Designing a minibinder for a Magnetovibrio methyltransferase

The target is the Methyltransferase FkbM domain-containing protein from Magnetovibrio sp.

Target sequence: MSYFNFSKKINNNDVKIIFELGSRDLIDAIKLLKNYKNSKIYSFECNPDCLIECRKNLSKLPENLKNKLFLIEKAVSLTNDDITFYPFDLTKYNNMGASSLFKIDFSLRDKSDMDYNRPNPQKEIKVQGIRLDSFVDEQKIKNIDLLCIDLQGYELNALKSLGKYLHKVKYIITECSITSTYTNGAVFTELNEYLNKYNFKYITSNRFGDNFPDLKLTGYSEFDALFINETTTKT

Starting binder sequence: MSPEARRMLRYLIRKIERKLRKARELGADDKDMDLVRQAGGYDLMEFLLEQGVSEEEIRAAFREVFGEHADRIYAKVKDLRQ

A model of the two together, with the target as the first chain:
């Protein structure tokens, strides 16, 4: 996730509360803290293998950064119940970043991908789910200023889990898919249409900038996009 | 750069080349081909910066992958990272 490519488009003084959805190893969250020095970060991760790395990297931080970074060991979900999660089996496949709440549909994979012909590498485990609006209520958070999403196809559902709080978010950086890699995963057009209802506008992306190509011709399935809420920002 | 990083670099370059060929096969015009180059160039630069290689080495890799387009694509990718 290329959060820092968008920093020129984000007013640093606007950003006090950051939610990161999909911590992986927390390295990007730590970089966000250093960039947004007056912020607190709530970072969500449910994959046990990723959480090992998250805790390791968190333990290395000086206390003044640790007290600003809150690791939430739960899956962002449409329910607060336990849910099934599909992490990669690392004994067969070294790709922690591809884990999702959705199963991978390997028939949608590009045949040139080095993983195309491997057996399905995902396993099933139970993890604790949380709706983001429930979390915001429980923590008594007034608003989220910057929302960073990388949930491998679950991005639209994470936005829906914010409920009424989505209107108050200022900036969204989200991974987008052109075609679904995951069963039931949302594609960019669905994300864009949903966000437009809440006054968010696509501003730029890490792969294409402010250009919007015929994405099916690019051969890339994923990119990171910045959306800005025109109601809650002065742009 | 480690032998493992060199193997990953070669894999990344081949992936970019395959995507460029596929885009042309699907009828991409010159504008869309540049966007595919830009997307691949972004990944290439990000990888090489993580390896700590020099700017000259990054430019050489761009010349290998993008040929006559290399300087333009390098400039576009640098601008995106700003």
């Amino acid at each position: 996730m290329s959060y820092f490519n968008f920093s020129k488009k984000i007013n640093n003084n606007d950003v006090k509360i950051i939610f990161e959805l999909g911590s992986r190893d927390l390295i990007d969250a730590i970089k966000l803290l250093k960039n947004y020095k007056n912020s607190k970060i709530y970072s969500f991760e449910c994959n046990p293998d990723c959480l090992i790395e998250c805790r390791k990297n968190l333990s290395k931080l000086p206390e003044n950064l640790k007290n600003k970074l809150f690791l939430i060991e739960k899956a962002v979900s449409l329910t607060n119940d336990d849910i099934t999660f599909y992490p990669f089996d690392l004994t067969k496949y070294n790709n922690m970043g591809a884990s999702s709440l959705f199963k991978i549909d390997f028939s949608l994979r590009d045949k040139s991908d080095m993983d195309y012909n491997r057996p399905n590498p995902q396993k099933e485990i139970k993890v604790q789910g949380i709706r983001l609006d429930s979390f915001v209520d429980e923590q008594k958070i007034k608003n989220i200023d910057l929302l960073c999403i990388d949930l491998q196809g679950y991005e639209l559902n994470a936005l829906k889990s914010l409920g009424k709080y989505l209107h108050k978010v200022k900036y969204i950086i989200t991974e987008c898919s052109i075609t679904s890699t995951y069963t039931n995963g949302a594609v960019f057009t669905e994300l864009n249409e949903y966000l437009n209802k809440y006054n968010f506008k696509y501003i730029t992306s890490n792969r294409f900038g402010d250009n919007f190509p015929d994405l099916k011709l690019t051969g890339y399935s994923e990119f990171d996009a910045l959306f800005i809420n025109e109601t809650t920002t002065k742009t | 750069m480690s032998p493992e990083a060199r193997r990953m670099l070669r894999y990344l370059i081949r992936k970019i080349e395959r995507k460029l060929r596929k885009a042309r096969e699907l009828g991409a015009d010159d504008k869309d081909m540049d966007l595919v180059r830009q997307a691949g160039g972004y990944d290439l630069m990000e990888f090489l910066l993580e390896q700590g290689v020099s700017e000259e080495e990054i430019r050489a890799a761009f010349r290998e992958v993008f040929g006559e387009h290399a300087d333009r694509i390098y400039a576009k990718v640098k601008d995106l990272r700003q």

All structures and binding effects here come from computation, not measurement.

Step 1. Consider K19R+L35S+D79E in the binder. Does it raise, lower, or preserve binding to the target? Prediction: Raises it greatly. The starting design has no reliable binding pose, but this variant does. R19, in helix 1, lies against target G219 and Y220 and hydrogen-bonds to both, using the backbone of G219. S35, in helix 2, rests on target P213, while E79, in helix 4, makes no lasting contact. Arginine's broad, donor-rich tip plausibly helps, though no change is tested alone. This variant becomes the reference, the best design so far, on which further changes are made.

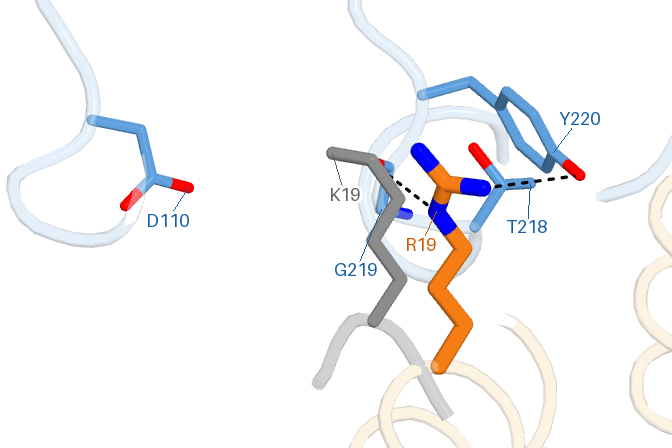
K19R with target D110, T218, G219 and Y220; close-ups show the old side chain in gray, the new in orange and target residues in blue. These views use one predicted model apiece and draw its polar contacts as dashes; the text follows the consensus of the predictions, so the two can differ.

Step 2. Is A39G expected to increase the binder's affinity? Prediction: No; a large decrease is expected. In helix 2, A39 nestles against target R207, F208 and Y220, and its backbone hydrogen-bonds to Y220. Glycine keeps only a backbone bond, now to R207. Binder R19 and D43 also lose their hydrogen bonds to Y220, despite small packing gains elsewhere. The alanine methyl appears to hold this cluster together.

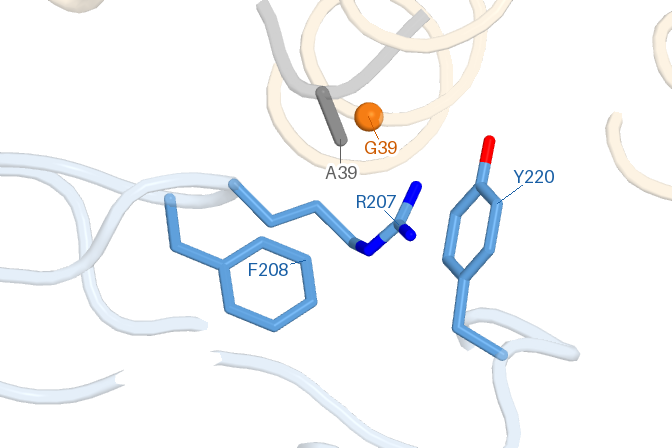
A39G with target R207, F208 and Y220.

Step 3. Should L26Y+A39W+D43Q be considered a gain-of-binding variant? Prediction: No, it loses heavily, and no dependable pose remains. In the reference, L26 in helix 1 leans on target L217, and D43 in helix 2 forms a salt bridge with target R207 and a hydrogen bond to Y220. Glutamine gives up that charge pairing, and tryptophan probably overfills the space around binder position 39, but their effects cannot be separated.

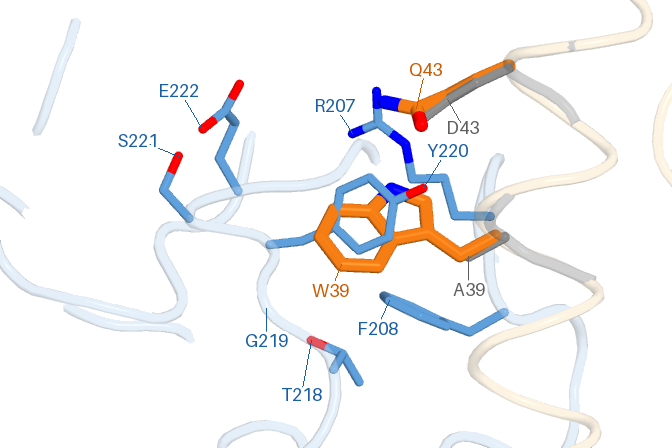
A39W and D43Q, overlaid on the reference pose, near target R207, F208 and Y220.

Step 4. Is binding impaired by Q82Y? Prediction: No, it's roughly preserved. The binder's last residue trades a hydrogen bond with target K8 for packing against the same lysine, and binder D32 loses touch with target L217. The exchange seems about even, so the reference keeps Q82.

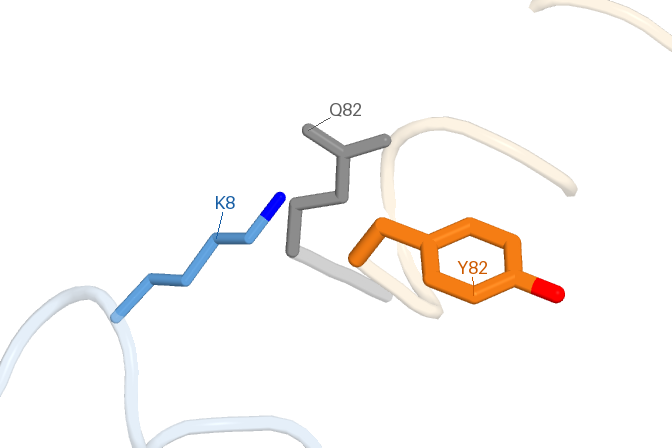
Q82Y with target K8.

Step 5. Should I expect A39L to boost binding? Prediction: No, expect a steep decline. Where alanine fits against target R207, F208 and Y220, leucine leaves no convincing pose. Taken with the glycine result, this suggests room for a methyl group and little more.

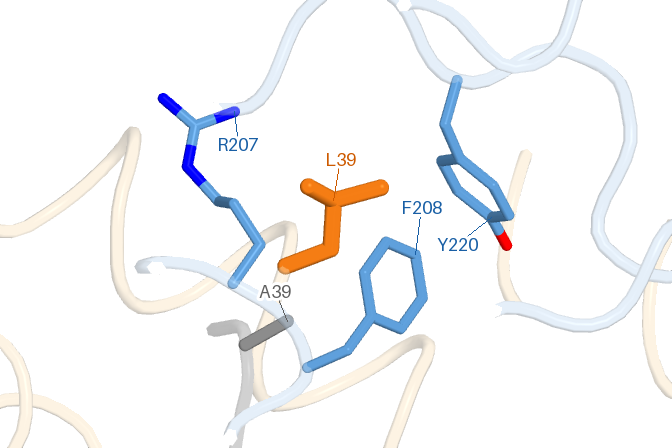
A39L with target R207, F208 and Y220.

Step 6. Is binding lower or higher after Y11H+A39D? Prediction: Much lower, with no trustworthy pose. The reference's Y11, in helix 1, packs against target M114, and histidine offers less nonpolar surface. Aspartate might seem a partner for target R207, but it puts extra bulk and charge into a snug site. Either change could contribute.

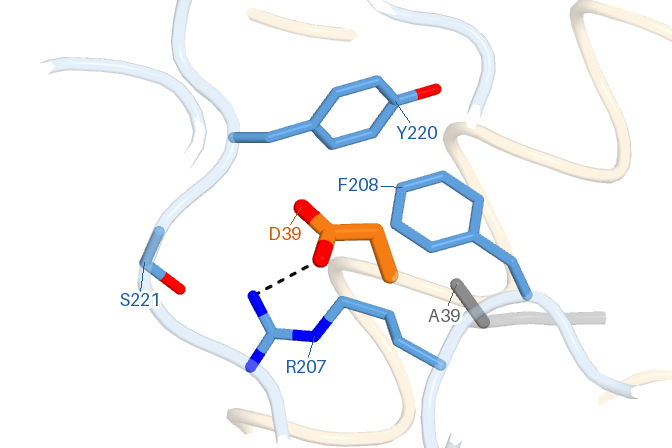
A39D with target R207, F208, Y220 and S221.

Step 7. Consider A28T+Q38I. Does it raise, lower, or preserve binding? Prediction: Lowers it sharply, and the pose becomes uncertain. Binder A28, in a loop, only grazes target L217, whereas Q38 in helix 2 hydrogen-bonds to the backbone of target R207 and F208. Isoleucine's side chain cannot make those bonds, a plausible cost, though threonine may also hurt.

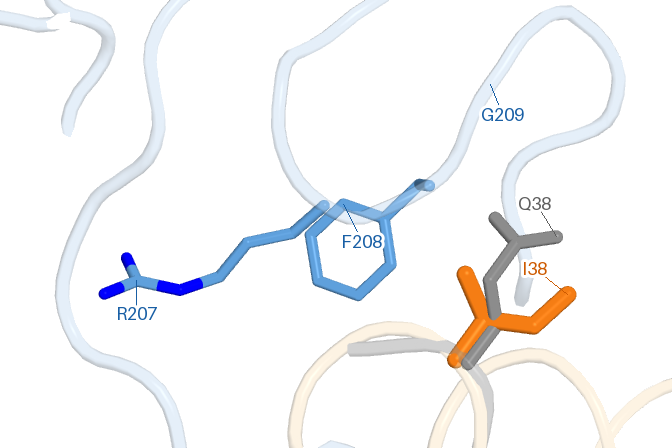
Q38I, overlaid on the reference pose, with target R207, F208 and G209.

Step 8. Is Q38R+Y42F+Q82M expected to increase affinity? Prediction: No; a decrease is expected. R38 keeps the bond to the backbone of target F208 but loses the one to R207. In helix 2, F42 packs against target N5 and N206, without the hydrogen bonds tyrosine makes to S2 and N5. M82 merely brushes target K8. All three shed polar contacts, and no single one can be blamed.

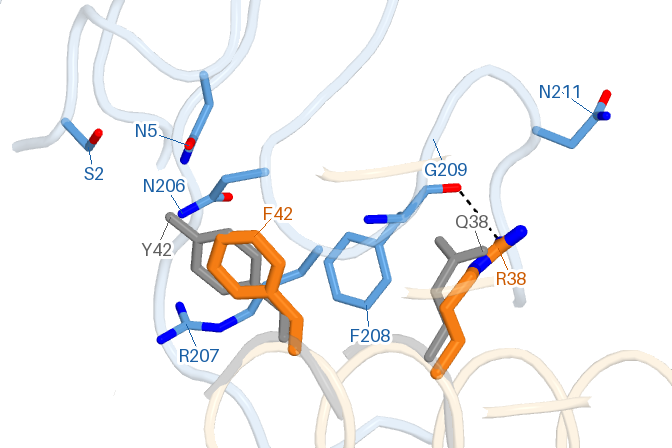
Y42F and Q38R near target S2, N5, N206, R207 and F208.

Step 9. Should Y42Q+D43Y be considered a gain-of-binding variant? Prediction: No, it loses a great deal, including any reliable pose. The pair removes both the ring that rests on target N206 and the carboxylate that engages target R207 and Y220. Relocating a tyrosine by one position apparently replaces neither.

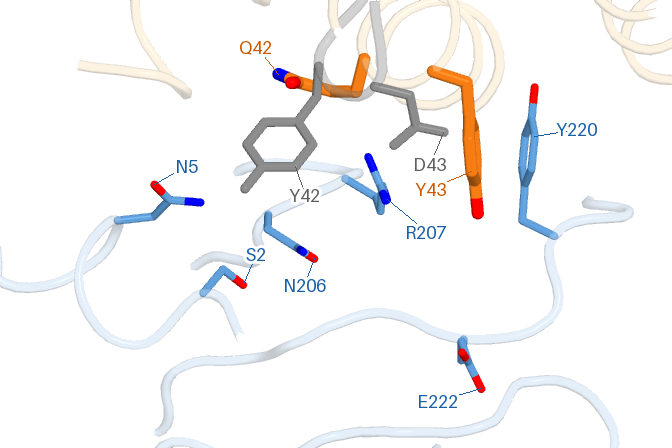
D43Y and Y42Q near target N5, N206, R207 and Y220.

Step 10. Is binding impaired by Y42W? Prediction: Not at all; it's enhanced. Tryptophan gives up tyrosine's hydrogen bonds to target S2 and N5 but spreads across N5, N206 and R207, and binder L80 gains contact with target G209. The broader ring seems to more than repay the lost bonds. W42 joins the reference.

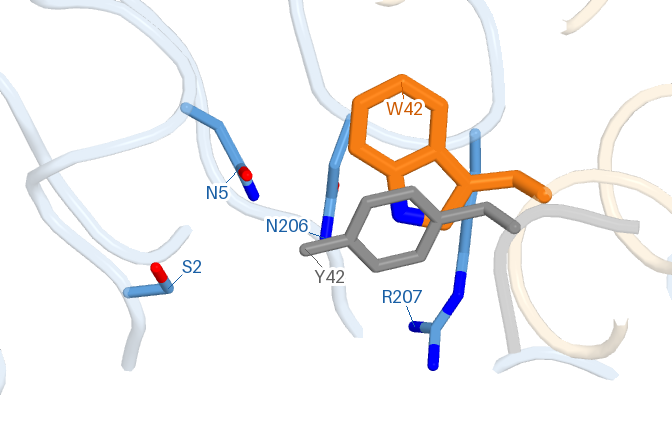
Y42W with target S2, N5, N206 and R207.

Step 11. Should I expect L80Y to boost binding? Prediction: No, expect a large decline. In helix 4, L80 sits against target R207 and G209. Tyrosine contacts F208 and G209 instead and adds a hydrogen bond to target D210, while binder Q38 loses its bond to the R207 backbone. The new bond seems poor compensation for a looser hold on R207.

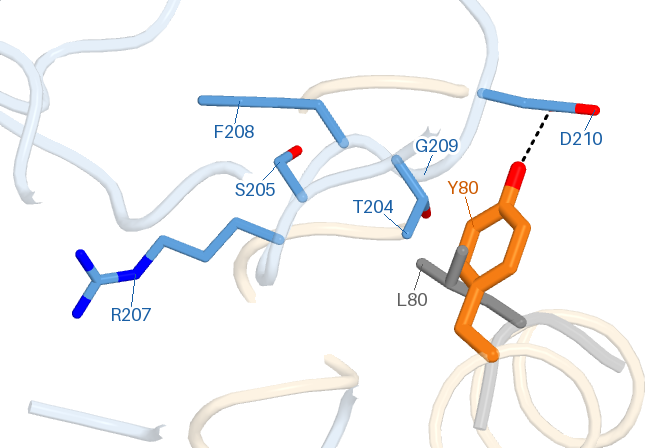
L80Y near target R207, F208, G209 and D210.

Step 12. Is binding lower or higher after A28L? Prediction: Far lower, with no credible pose. Alanine's faint contact with target L217 does not explain so large an effect. The binder's loop may lack room for a bigger side chain.

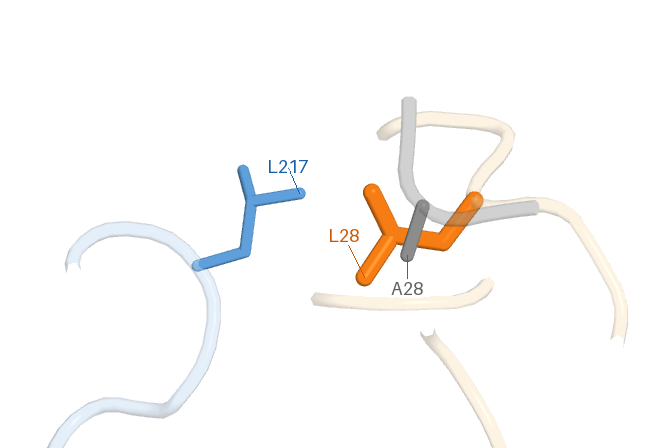
A28L, overlaid on the reference pose, with target L217.

Step 13. Consider A28G+L80F. Does it raise, lower, or preserve binding? Prediction: Lowers it greatly. G28 still skims target L217, but F80 leaves target R207 and G209 for N5, F6, S205 and N206. Binder Q38 and W42 both lose contact with R207, although W42 and D32 gain bonds to the target backbone. As in step 11, a ring at binder position 80 seems to disturb the R207 contacts, though glycine may share the blame.

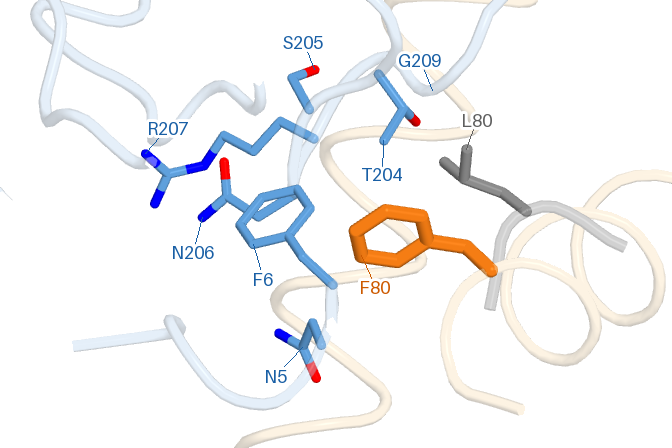
L80F near target N5, F6, S205, N206, R207 and G209.

Step 14. Is S35Q+Q38I expected to increase affinity? Prediction: No; a large decrease is expected, with no dependable pose. Glutamine may crowd target P213, where the small S35 rests, and isoleucine again removes the bonds to the backbone of target R207 and F208. Both variants with Q38I fare badly, but neither isolates it.

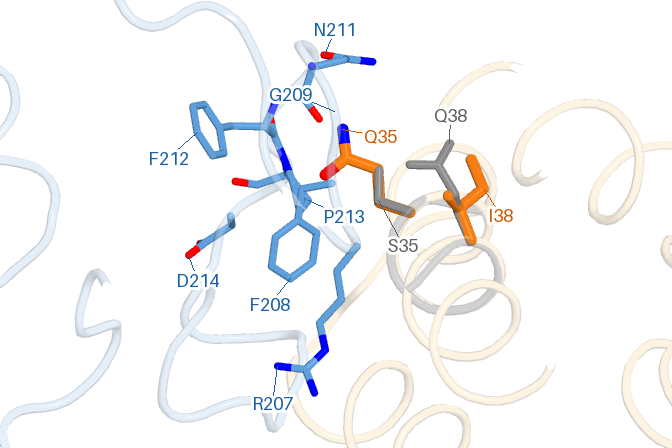
S35Q and Q38I, overlaid on the reference pose, near target R207, F208 and P213.

Step 15. Should A23M+L26V+A28K be considered a gain-of-binding variant? Prediction: No, it loses badly, and the pose is unresolved. All three binder positions border target L217: L26 packs against it, while A23 in helix 1 and A28 make only glancing contact. Enlarging both alanines while shortening the leucine probably spoils the fit.

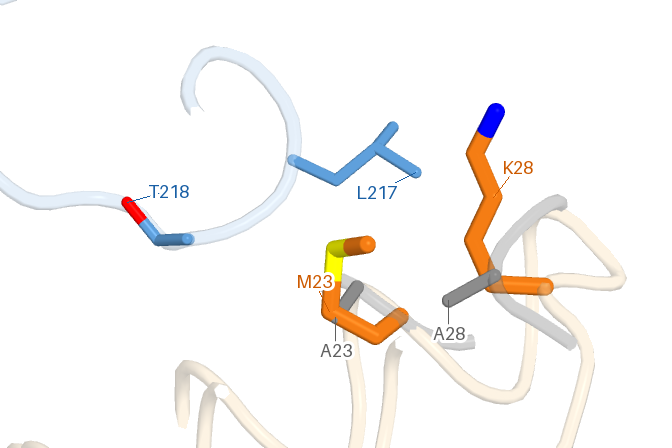
A23M and A28K, overlaid on the reference pose, with target L217 and T218.

Step 16. Is binding impaired by V36A? Prediction: Yes, impaired. This helix 2 position still touches target T218, but its neighbors rearrange. Binder R19 loses its bond to target G219 and approaches the like-charged R207, while L26 and D32 lose packing on target L217 and P213. A new salt bridge from binder K22 to target D110 does not make up the difference. Valine's bulk may keep the surrounding contacts aligned.

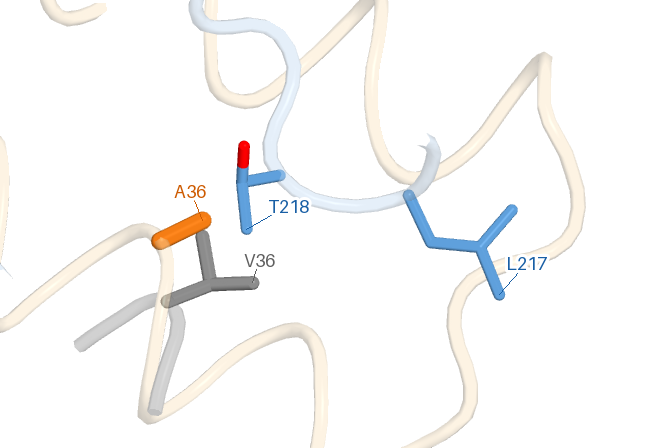
V36A with target L217 and T218.

Step 17. Should I expect V36I+R81M to boost binding? Prediction: Yes, a boost is likely. I36 still packs against target T218, and binder D32 gains a hydrogen bond to the backbone of target D214. Position 81, in helix 4, has no stable target contact before or after. A fuller fit at position 36 would agree with step 16, but R81M could act indirectly. Both changes enter the reference.

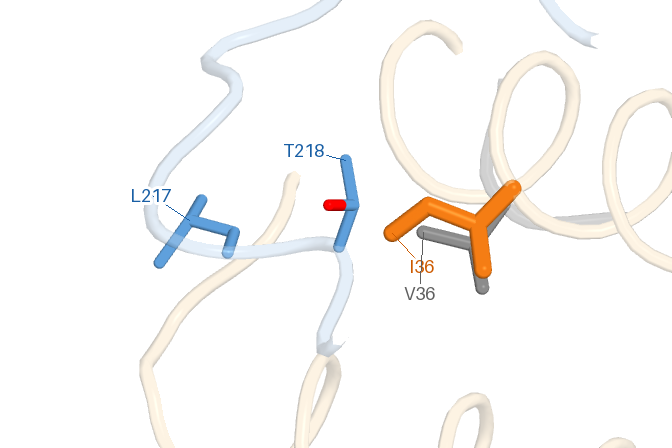
V36I with target L217 and T218.

Step 18. Is binding lower or higher after R19G+A28I+I36Q? Prediction: Much lower, with no reliable pose. Glycine removes arginine's hold on target G219 and Y220, glutamine replaces the nonpolar side chain against target T218, and position 28 is enlarged again. Any of these could account for the loss.

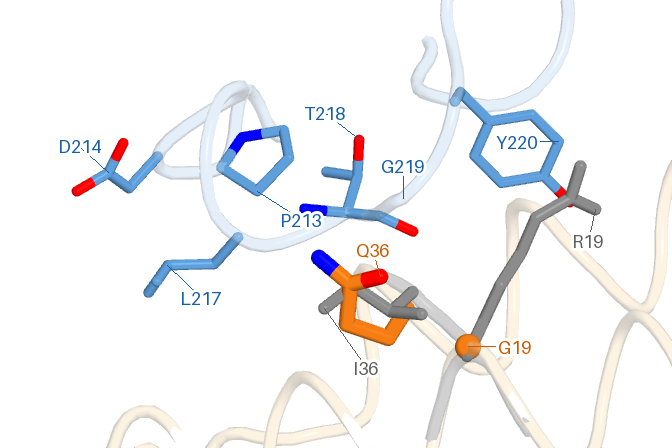
R19G and I36Q, overlaid on the reference pose, near target T218, G219 and Y220.

The best design is the one from step 17, carrying K19R+L35S+V36I+Y42W+D79E+R81M. It has a confidently modelled interface and is predicted to bind far better than the start.

Final binder sequence: MSPEARRMLRYLIRKIERRLRKARELGADDKDMDSIRQAGGWDLMEFLLEQGVSEEEIRAAFREVFGEHADRIYAKVKELMQ

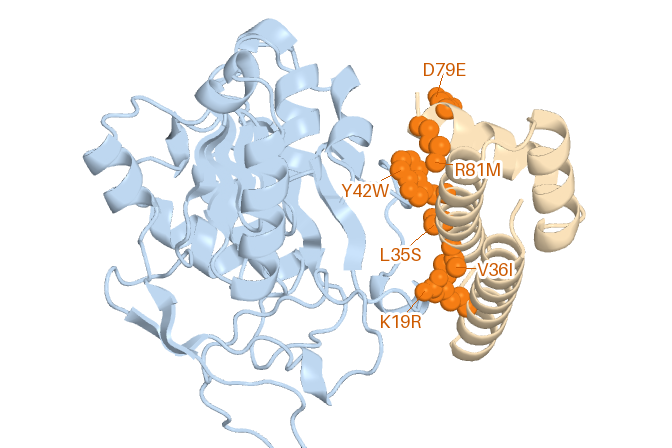
The final complex, with the target in pale blue, the binder in pale orange and side chains that differ from the start as orange spheres.

What does this target want from a binder? The predictions favor a close fit to its largely looped stretch from N206 to Y220, carried mainly by binder helix 2. At the center they favor alanine at binder position 39, against target R207, F208 and Y220. Around it, the best design uses D43 to pair with target R207, Q38 to bond to the backbone of target R207 and F208, and R19 to hold target G219 and Y220, though these three are never changed singly.

On the flanks, the predictions favor a broad tryptophan ring at binder position 42 and a branched nonpolar side chain at 36, against target T218. The best design also keeps L80 against target R207 and G209, L26 against L217, and a small S35 beside P213.

They disfavor glycine or larger side chains at binder position 39, added bulk at 28, shrinking 36 and aromatic rings at 80. An extra hydrogen bond or salt bridge does not pay in these models when contacts with target R207 or G219 are lost in exchange.